The target, a nicotinate-nucleotide adenylyltransferase from Flavobacteriaceae, has this sequence: MKKSLICLALIGFINFSFSQIHQNNFDNYQLATVVINSPNYSYLQKVQDINTPVRVKKLENEVARYDIKTDPIYDLGFEENYKVIFEETKSKIVVTYDKHGSILTSFEKFEDVRLPKEVYASIANNYPGWAIVNDTYLVKYYQDKEKVHKIYKIEIAKDGTSKNLRINANGLLK

The starting binder is a nanobody: DVQLQESGGGLVQAGGSLRLSCAASGSILSLSNPGWWRQAPGKEREFVARIFEDGWTSLADSVKGRFTISIDSAENTLALQMNRLKPEDTAVYYCFAKRFGKYWGQGTQVTVSS

A model of the two together, with the target as the first chain:
């Protein structure tokens, strides 16, 4: 029961009014708005915005709440930093945690996401008649940097010709 | 490793319809950017249609209003409904999808006679 108490303490620390694990689904509760005392709250604030798709938010929330101290590799005590890969069929996040569980870096790749409307508009205006073929959403997070790099890599095609574009969420071509 | 196999090609009169299907070795819903391409004799392979995970679709201008792309999750197939076919639609049609790498089917011939 001691290890279960440790988990309850961590959850209770995240939510001051929480005296034991409730069946609140923390996965669905918008961690950025509730998890104020999490060491990784600033990660969520930086990587998530109004355009962030649900599938992306879900995996980023798992990254933010992951407790490296419960991983068997942590018990070995050899590393300053721990690299963890979160991979699903269309989503991949490669994260580096420090020994305290803070996220140092995150490199994120999401295929087949719905594009922001500004991105659709930019393509329609600059490339009339071109179709969107492939899309990949990339995020690069560094704890020691103020700015998070977020980019859409988009393949467009017309009449047997294709082009690869890099566009941010505001529709600016890079 | 993803394997894709097309079916439903054939010979059809102009103005007719065909329905192509693409079977995947794994779940079609787990694939990224599932879609159709085509290659006519002497031409480069060209994009036809793709479907987003949320059901939104993107089609080449030449097929808009005539072709519809869909996923049949019960059959685990990607489908291309082709209506009001023209001789210019004559091509080998290829199923395409990604799972970080690119995967192509072997192709199915569509021939539209005038």
């Amino acid at each position: 029961m001691k290890k279960s108490l440790i988990c309850l303490a961590l959850i209770g620390f995240i939510n001051f009014s929480f005296s034991q694990i409730h069946q609140n689904n923390f996965d669905n509760y918008q961690l950025a708005t509730v998890v104020i005392n999490s060491p990784n709250y600033s990660y969520l604030q930086k990587v998530q915005d109004i355009n962030t798709p649900v599938r992306v938010k879900k995996l980023e929330n798992e990254v933010a709440r992951y407790d490296i101290k419960t991983d068997p590799i942590y018990d070995l005590g050899f590393e300053e930093n721990y690299k963890v890969i979160f991979e699903e069929t269309k989503s991949k996040i490669v994260v580096t945690y420090d020994k305290h569980g803070s996220i140092l870096t995150s490199f994120e790749k999401f295929e087949d996401v719905r594009l922001p409307k500004e991105v659709y508009a930019s393509i329609a205006n600059n490339y009339p008649g071109w179709a969107i073929v492939n899309d990949t959403y990339l995020v690069k997070y560094y704890q020691d940097k103020e700015k998070v790099h977020k980019i859409y890599k988009i393949e467009i095609a017309k009449d047997g010709t294709s082009k690869n574009l890099r566009i941010n969420a505001n529709g600016l071509l890079k | 490793d993803v394997q894709l196999q097309e079916s439903g090609g054939g010979l059809v009169q102009a103005g007719g319809s065909l329905r192509l299907s693409c079977a995947a070795s794994g779940s079609i819903l787990s694939l990224s950017n599932p879609g159709w391409w085509r290659q006519a004799p002497g031409k480069e392979r060209e994009f036809v249609a793709r479907i987003f995970e949320d059901g939104w679709t993107s089609l080449a201008d030449s097929v808009k209003g005539r072709f519809t792309i869909s996923i049949d999750s019960a059959e685990n197939t990607l489908a291309l409904q082709m209506n009001r076919l023209k001789p210019e639609d004559t091509a080998v049609y290829y199923c395409f999808a990604k799972r970080f790498g690119k995967y192509w089917g072997q192709g199915t011939q569509v021939t539209v006679s005038s």

The site spans the target's strands and loops at Glu87 to Lys90, Glu111 to Leu115 and Gly129 to Asp135, with Arg55 and Tyr120 on neighbouring helices. Residues are numbered sequentially along each chain, without an antibody scheme, and every change is to the binder. All structures and binding effects here are computed, and only experiments could confirm them.

We begin with Leu59Pro/Phe96Tyr. Leu59 in CDR2 grazes target Ala131, and Phe96 in CDR3 grazes target Asn134. Is the variant predicted to bind worse than the start? No, better, and it becomes the working design. Pro59 remains peripheral, while Tyr96 hydrogen-bonds to Asn134. A hydroxyl meeting an amide is a plausible gain, though either change could contribute.

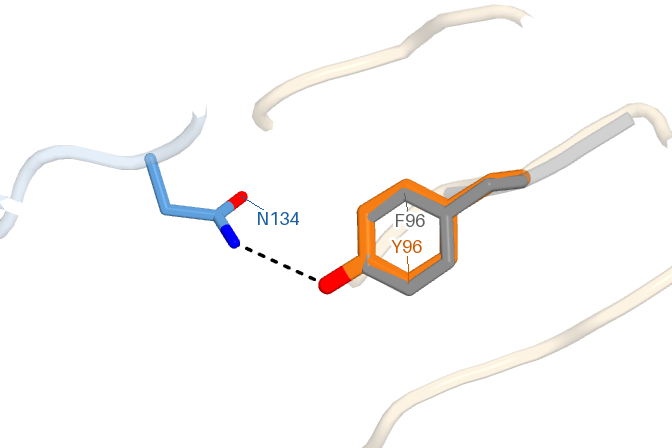
Phe96Tyr beside target Asn134, with the old side chain gray, the new one orange and target residues blue. Each close-up shows one of several predicted models, with close polar atoms joined by dashes; the text goes by what most predictions agree on, which may be fewer bonds.

Now take Ser32Lys/Pro59Val. Ser32 in CDR1 nestles against target Lys90 and Glu111, hydrogen-bonding to the latter, while Pro59 skims Ala131. Should this outperform the working design? No, it is predicted to do far worse. No reliable binding arrangement emerges. A lysine might be crowded here and repelled by Lys90, but the valine cannot be excused.

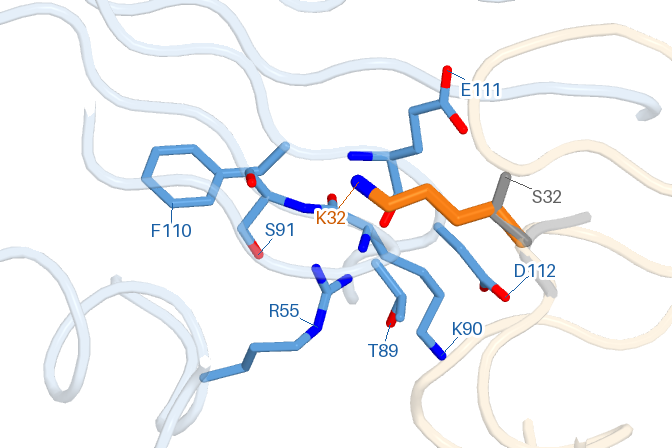
Ser32Lys, laid onto the earlier pose, near target Lys90, Glu111 and Asp112.

What should we expect from Ser30Val/Ser32Phe, where Ser30 rests on target Thr89 and Ser32 on Lys90 and Glu111? Predicted binding falls sharply. The model cannot place the binder with confidence, and bulk at position 32 is again a suspect.

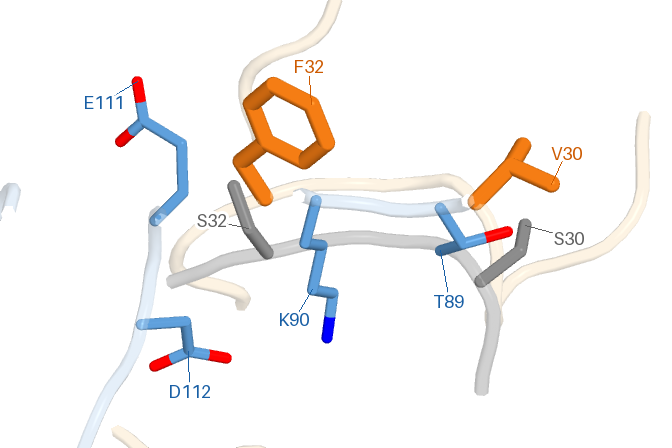
Ser30Val/Ser32Phe near target Thr89, Lys90 and Glu111.

In Phe52Arg/Phe100Val, two rings go. Phe52 in CDR2 touches target Ile132, and Phe100 in CDR3 lies against target Lys90, Lys109 and Glu111, with a backbone hydrogen bond to Glu111. Is predicted binding worse? Yes, far worse. With no dependable pose to inspect, we can only suspect the loss of broad packing surfaces.

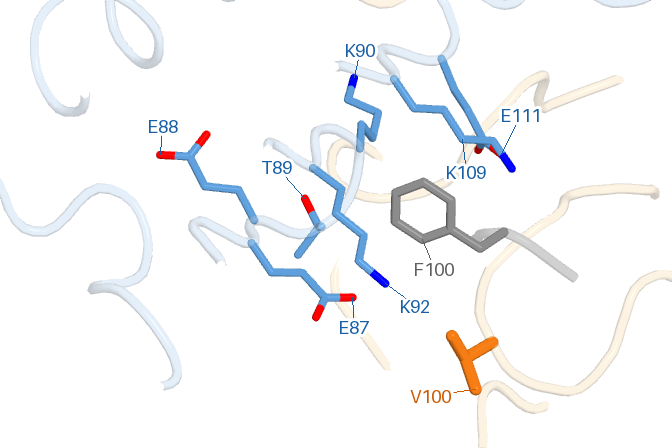
Phe100Val, laid onto the earlier pose, near target Lys90, Lys109 and Glu111.

Ser32Tyr/Tyr96Phe alters the residues that hydrogen-bond to target Glu111 and Asn134. Does it beat the working design? No, it falls far behind in the prediction. Its placement is uncertain, but tyrosine may be too large for position 32 despite keeping a hydroxyl.

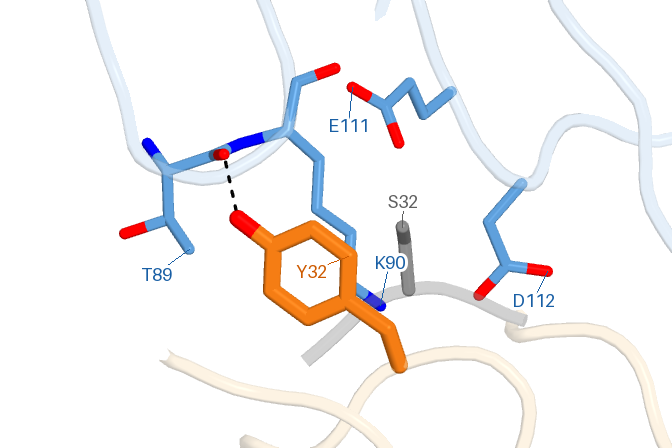
Ser32Tyr near target Lys90, Glu111 and Asp112.

What about Ile51Ala/Tyr96Phe, given that Ile51 in CDR2 only brushes target Asp112 and Tyr96 bonds to Asn134? This is expected to diminish binding. Neither new residue keeps a steady contact. Binder Asn33 picks up a bond to Asn134 but loses one to the Asp135 backbone. The result fits a useful hydroxyl at 96, although Ile51 may also support its loop.

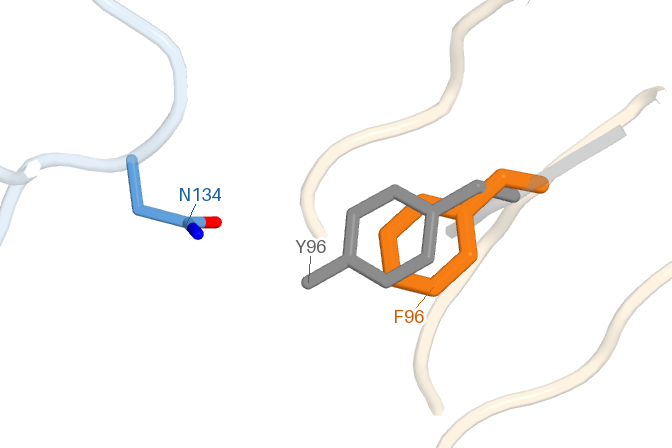
Tyr96Phe beside target Asn134.

Consider Ser58Phe/Phe100Leu. Ser58 in CDR2 hydrogen-bonds to the backbone of target Ile132, and Phe100 covers Lys90, Lys109 and Glu111. Is the variant modelled as a weaker binder? Yes, much weaker. Phe58 lies against Ala131 and Ile132 but lacks the hydrogen bond, and Leu100 finds no stable partner. Hydrophobicity alone seems a poor substitute for the original fit.

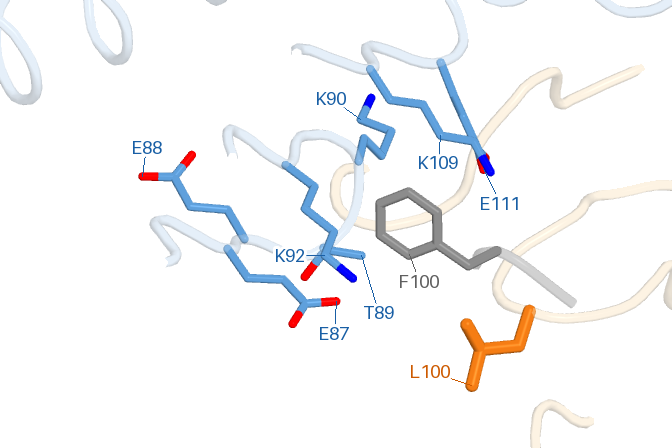
Phe100Leu near target Lys90, Lys109 and Glu111.

Next comes Asn33Leu/Phe52Pro. Asn33 in CDR1 touches target Asn134 and hydrogen-bonds with Asp112 and Asp135, while Phe52 meets Ile132. Does the pair come out ahead? No, predicted binding is far poorer. No trustworthy complex results; leucine cannot make side-chain hydrogen bonds, and proline may distort CDR2.

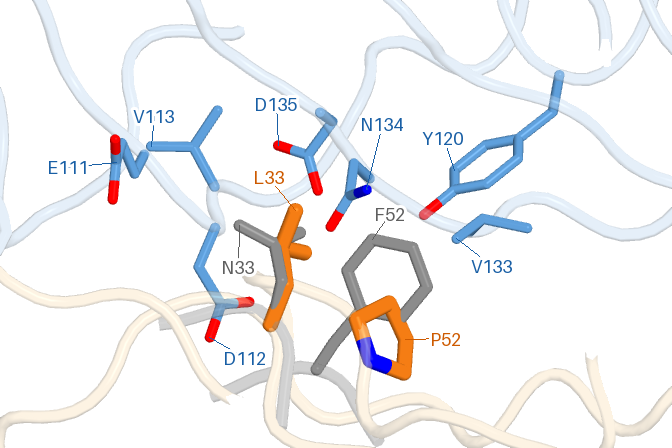
Asn33Leu/Phe52Pro, laid onto the earlier pose, near target Asp112, Asn134 and Asp135.

Glu53 in CDR2 forms salt bridges with target Arg55 and Lys90, plus a backbone hydrogen bond to Asp112. What is the expected effect of Glu53Thr? Binding should weaken. Thr53 hydrogen-bonds to Lys90 and Asp112, but both salt bridges vanish. Between two positive groups, a carboxylate is apparently worth more than these neutral bonds.

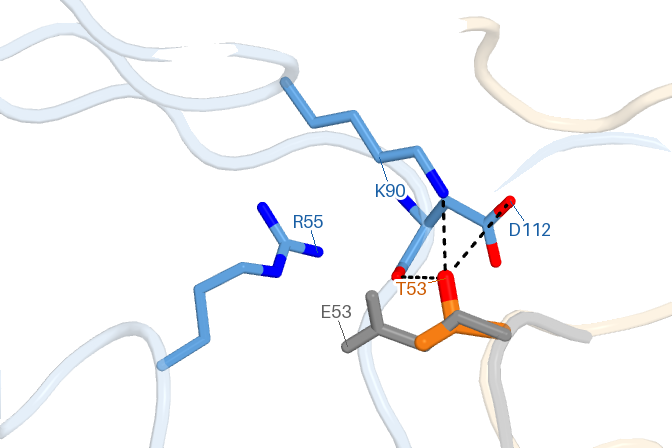
Glu53Thr among target Arg55, Lys90 and Asp112.

For Leu29Arg/Arg50Lys, note that Leu29 in CDR1 hardly reaches target Lys90. Arg50 in CDR2 pairs with target Asp112 and Asp135, rests on Ile132 and Val133, and bonds to the Val133 backbone. Is predicted binding worse? No, it improves, and both changes carry forward. Arg29 bonds to Lys90 through its backbone, while Lys50 keeps the salt bridges and packing but drops the backbone bond. Lysine seems sufficient for this acidic patch, though we cannot apportion the gain.

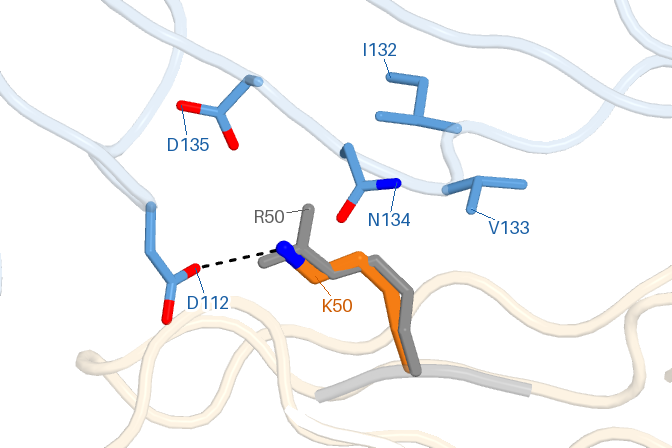
Arg50Lys near target Asp112, Val133 and Asp135.

Arg99 in CDR3 makes only glancing contact with target Thr89. Does Arg99Gly outperform the working design? Yes, in the prediction, so we keep it. Gly99 is just as marginal, and the contacts do not explain the improvement.

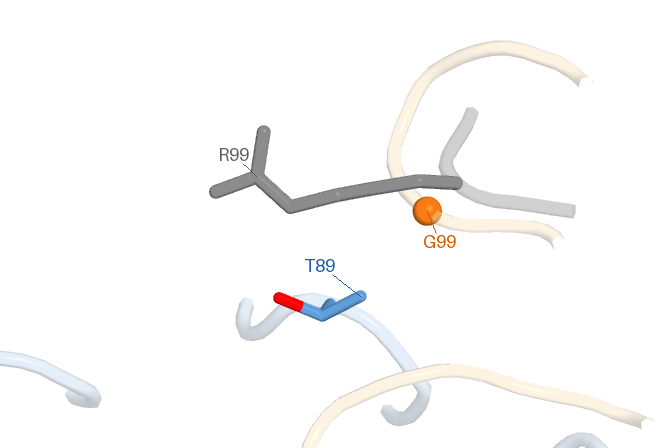
Arg99Gly beside target Thr89.

Asn33 now touches target Asp112 and Asn134, with a backbone hydrogen bond to Asp112. What should Asn33Thr do? It is expected to have little effect, and asparagine stays. Threonine preserves the bond and the Asn134 contact, suggesting that another small polar residue serves about equally well.

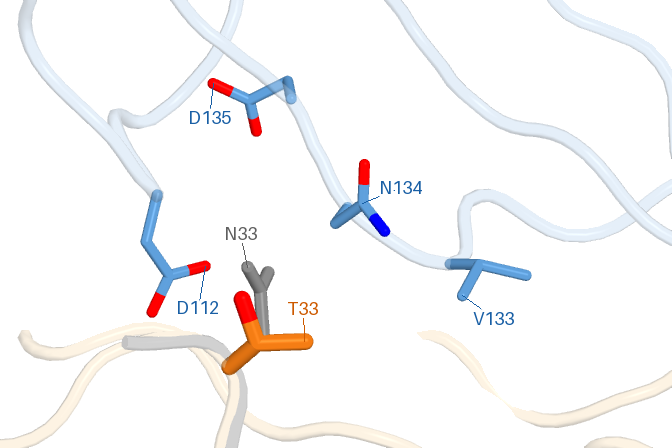
Asn33Thr near target Asp112 and Asn134.

Ser32Tyr/Asn33Arg enlarges neighbours that contact target Lys90 and Glu111, and Asp112 and Asn134, respectively. Is this worse in the model? Yes, by a wide margin. No convincing pose is found. Arginine might seem suited to the nearby aspartates, but this stretch of CDR1 probably lacks room for one or both newcomers.

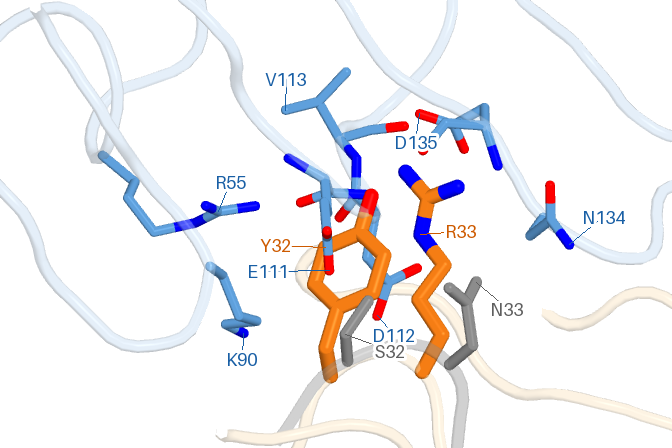
Ser32Tyr/Asn33Arg, laid onto the earlier pose, near target Lys90, Glu111, Asp112 and Asn134.

In Ser32Ala/Phe52Tyr, the outgoing serine touches target Lys90 and bonds to Glu111, and the phenylalanine now rests on Val113. Does the variant outperform the working design? Yes, it is predicted to, and it takes over. Ala32 fits against Lys90 and Asp112, while Tyr52 spreads across Asp112, Val113 and Arg114 and hydrogen-bonds to Asp135. Small size may matter more than a hydroxyl at 32, and tyrosine offers both packing and polarity at 52, though neither change is tested alone.

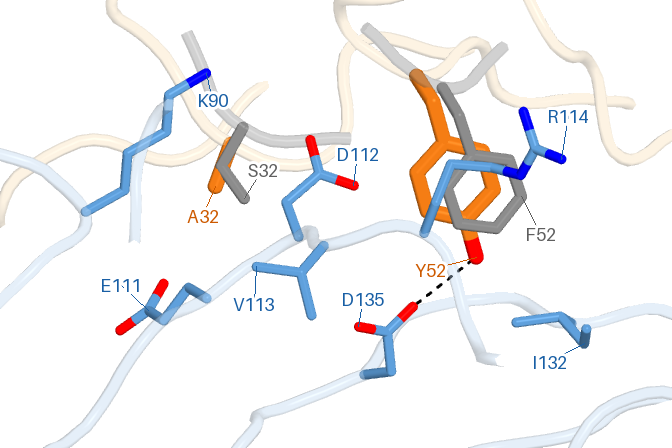
Ser32Ala/Phe52Tyr near target Lys90, Asp112, Val113, Arg114 and Asp135.

Phe100 by now lies on target Glu88 and Thr89. What do we expect of Phe100Val by itself? A large loss of predicted binding. Valine holds no steady contact, and binder Leu31 loses its backbone bond to Lys90. This isolates position 100, where the ring probably supplies a reach and flat surface that valine and leucine both lack.

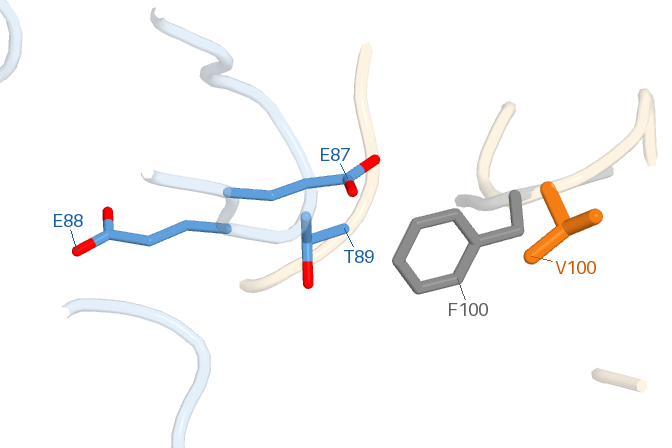
Phe100Val near target Glu87, Glu88 and Thr89.

Asp54 in CDR2 forms a salt bridge with target Arg114. Is Asp54Pro predicted to bind worse? Yes, far worse. The binder has no credible placement. Proline removes the charge and constrains the backbone, and either could be responsible.

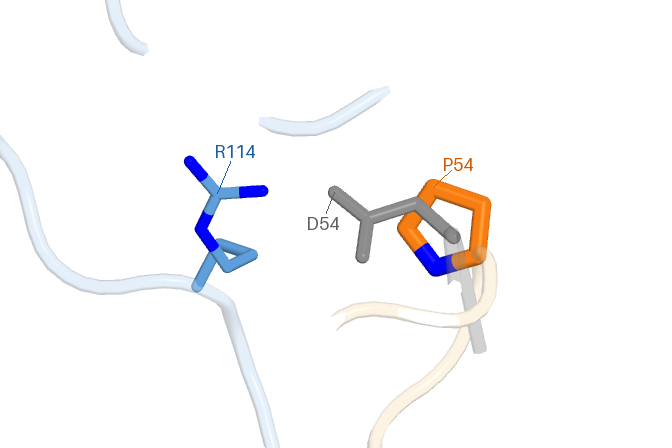
Asp54Pro, laid onto the earlier pose, beside target Arg114.

The best design overall therefore carries Leu29Arg/Ser32Ala/Arg50Lys/Phe52Tyr/Leu59Pro/Phe96Tyr/Arg99Gly. It has a confidently modelled interface and is predicted to bind far better than the start.

Its sequence is: DVQLQESGGGLVQAGGSLRLSCAASGSIRSLANPGWWRQAPGKEREFVAKIYEDGWTSPADSVKGRFTISIDSAENTLALQMNRLKPEDTAVYYCYAKGFGKYWGQGTQVTVSS

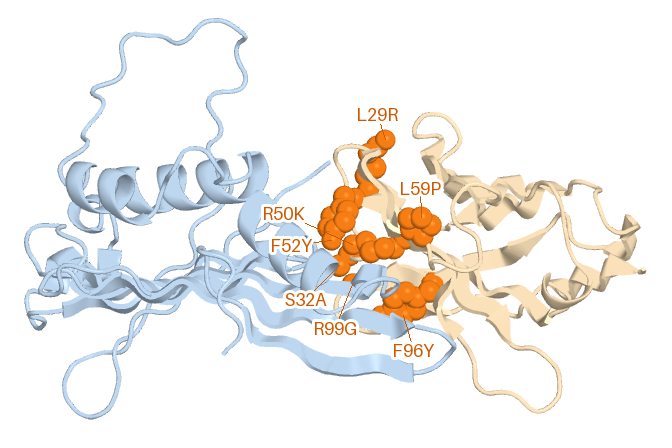
The final complex, with the target pale blue, the binder pale orange and the changed side chains as orange spheres.

So what does this target want? The predictions favor matched charges in CDR2: binder Glu53 for target Arg55 and Lys90, Asp54 for Arg114, and a positive residue at 50 for Asp112. They favor aromatic rings at binder positions 52 and 100, with Tyr52 reaching target Asp135 and Phe100 covering Glu88 and Thr89. Position 32 seems to need a small side chain, 33 a small polar one, and hydroxyls at 58 and 96 look useful, on evidence from paired changes.

Binder Trp37 and Phe47 against target Val133, Trp56 against Tyr120 and Lys98 paired with Glu111 also carry the modelled interface, but were never varied. The predictions argue against bulk at 32 and 33, valine or leucine at 100, and giving up the acids at 53 and 54.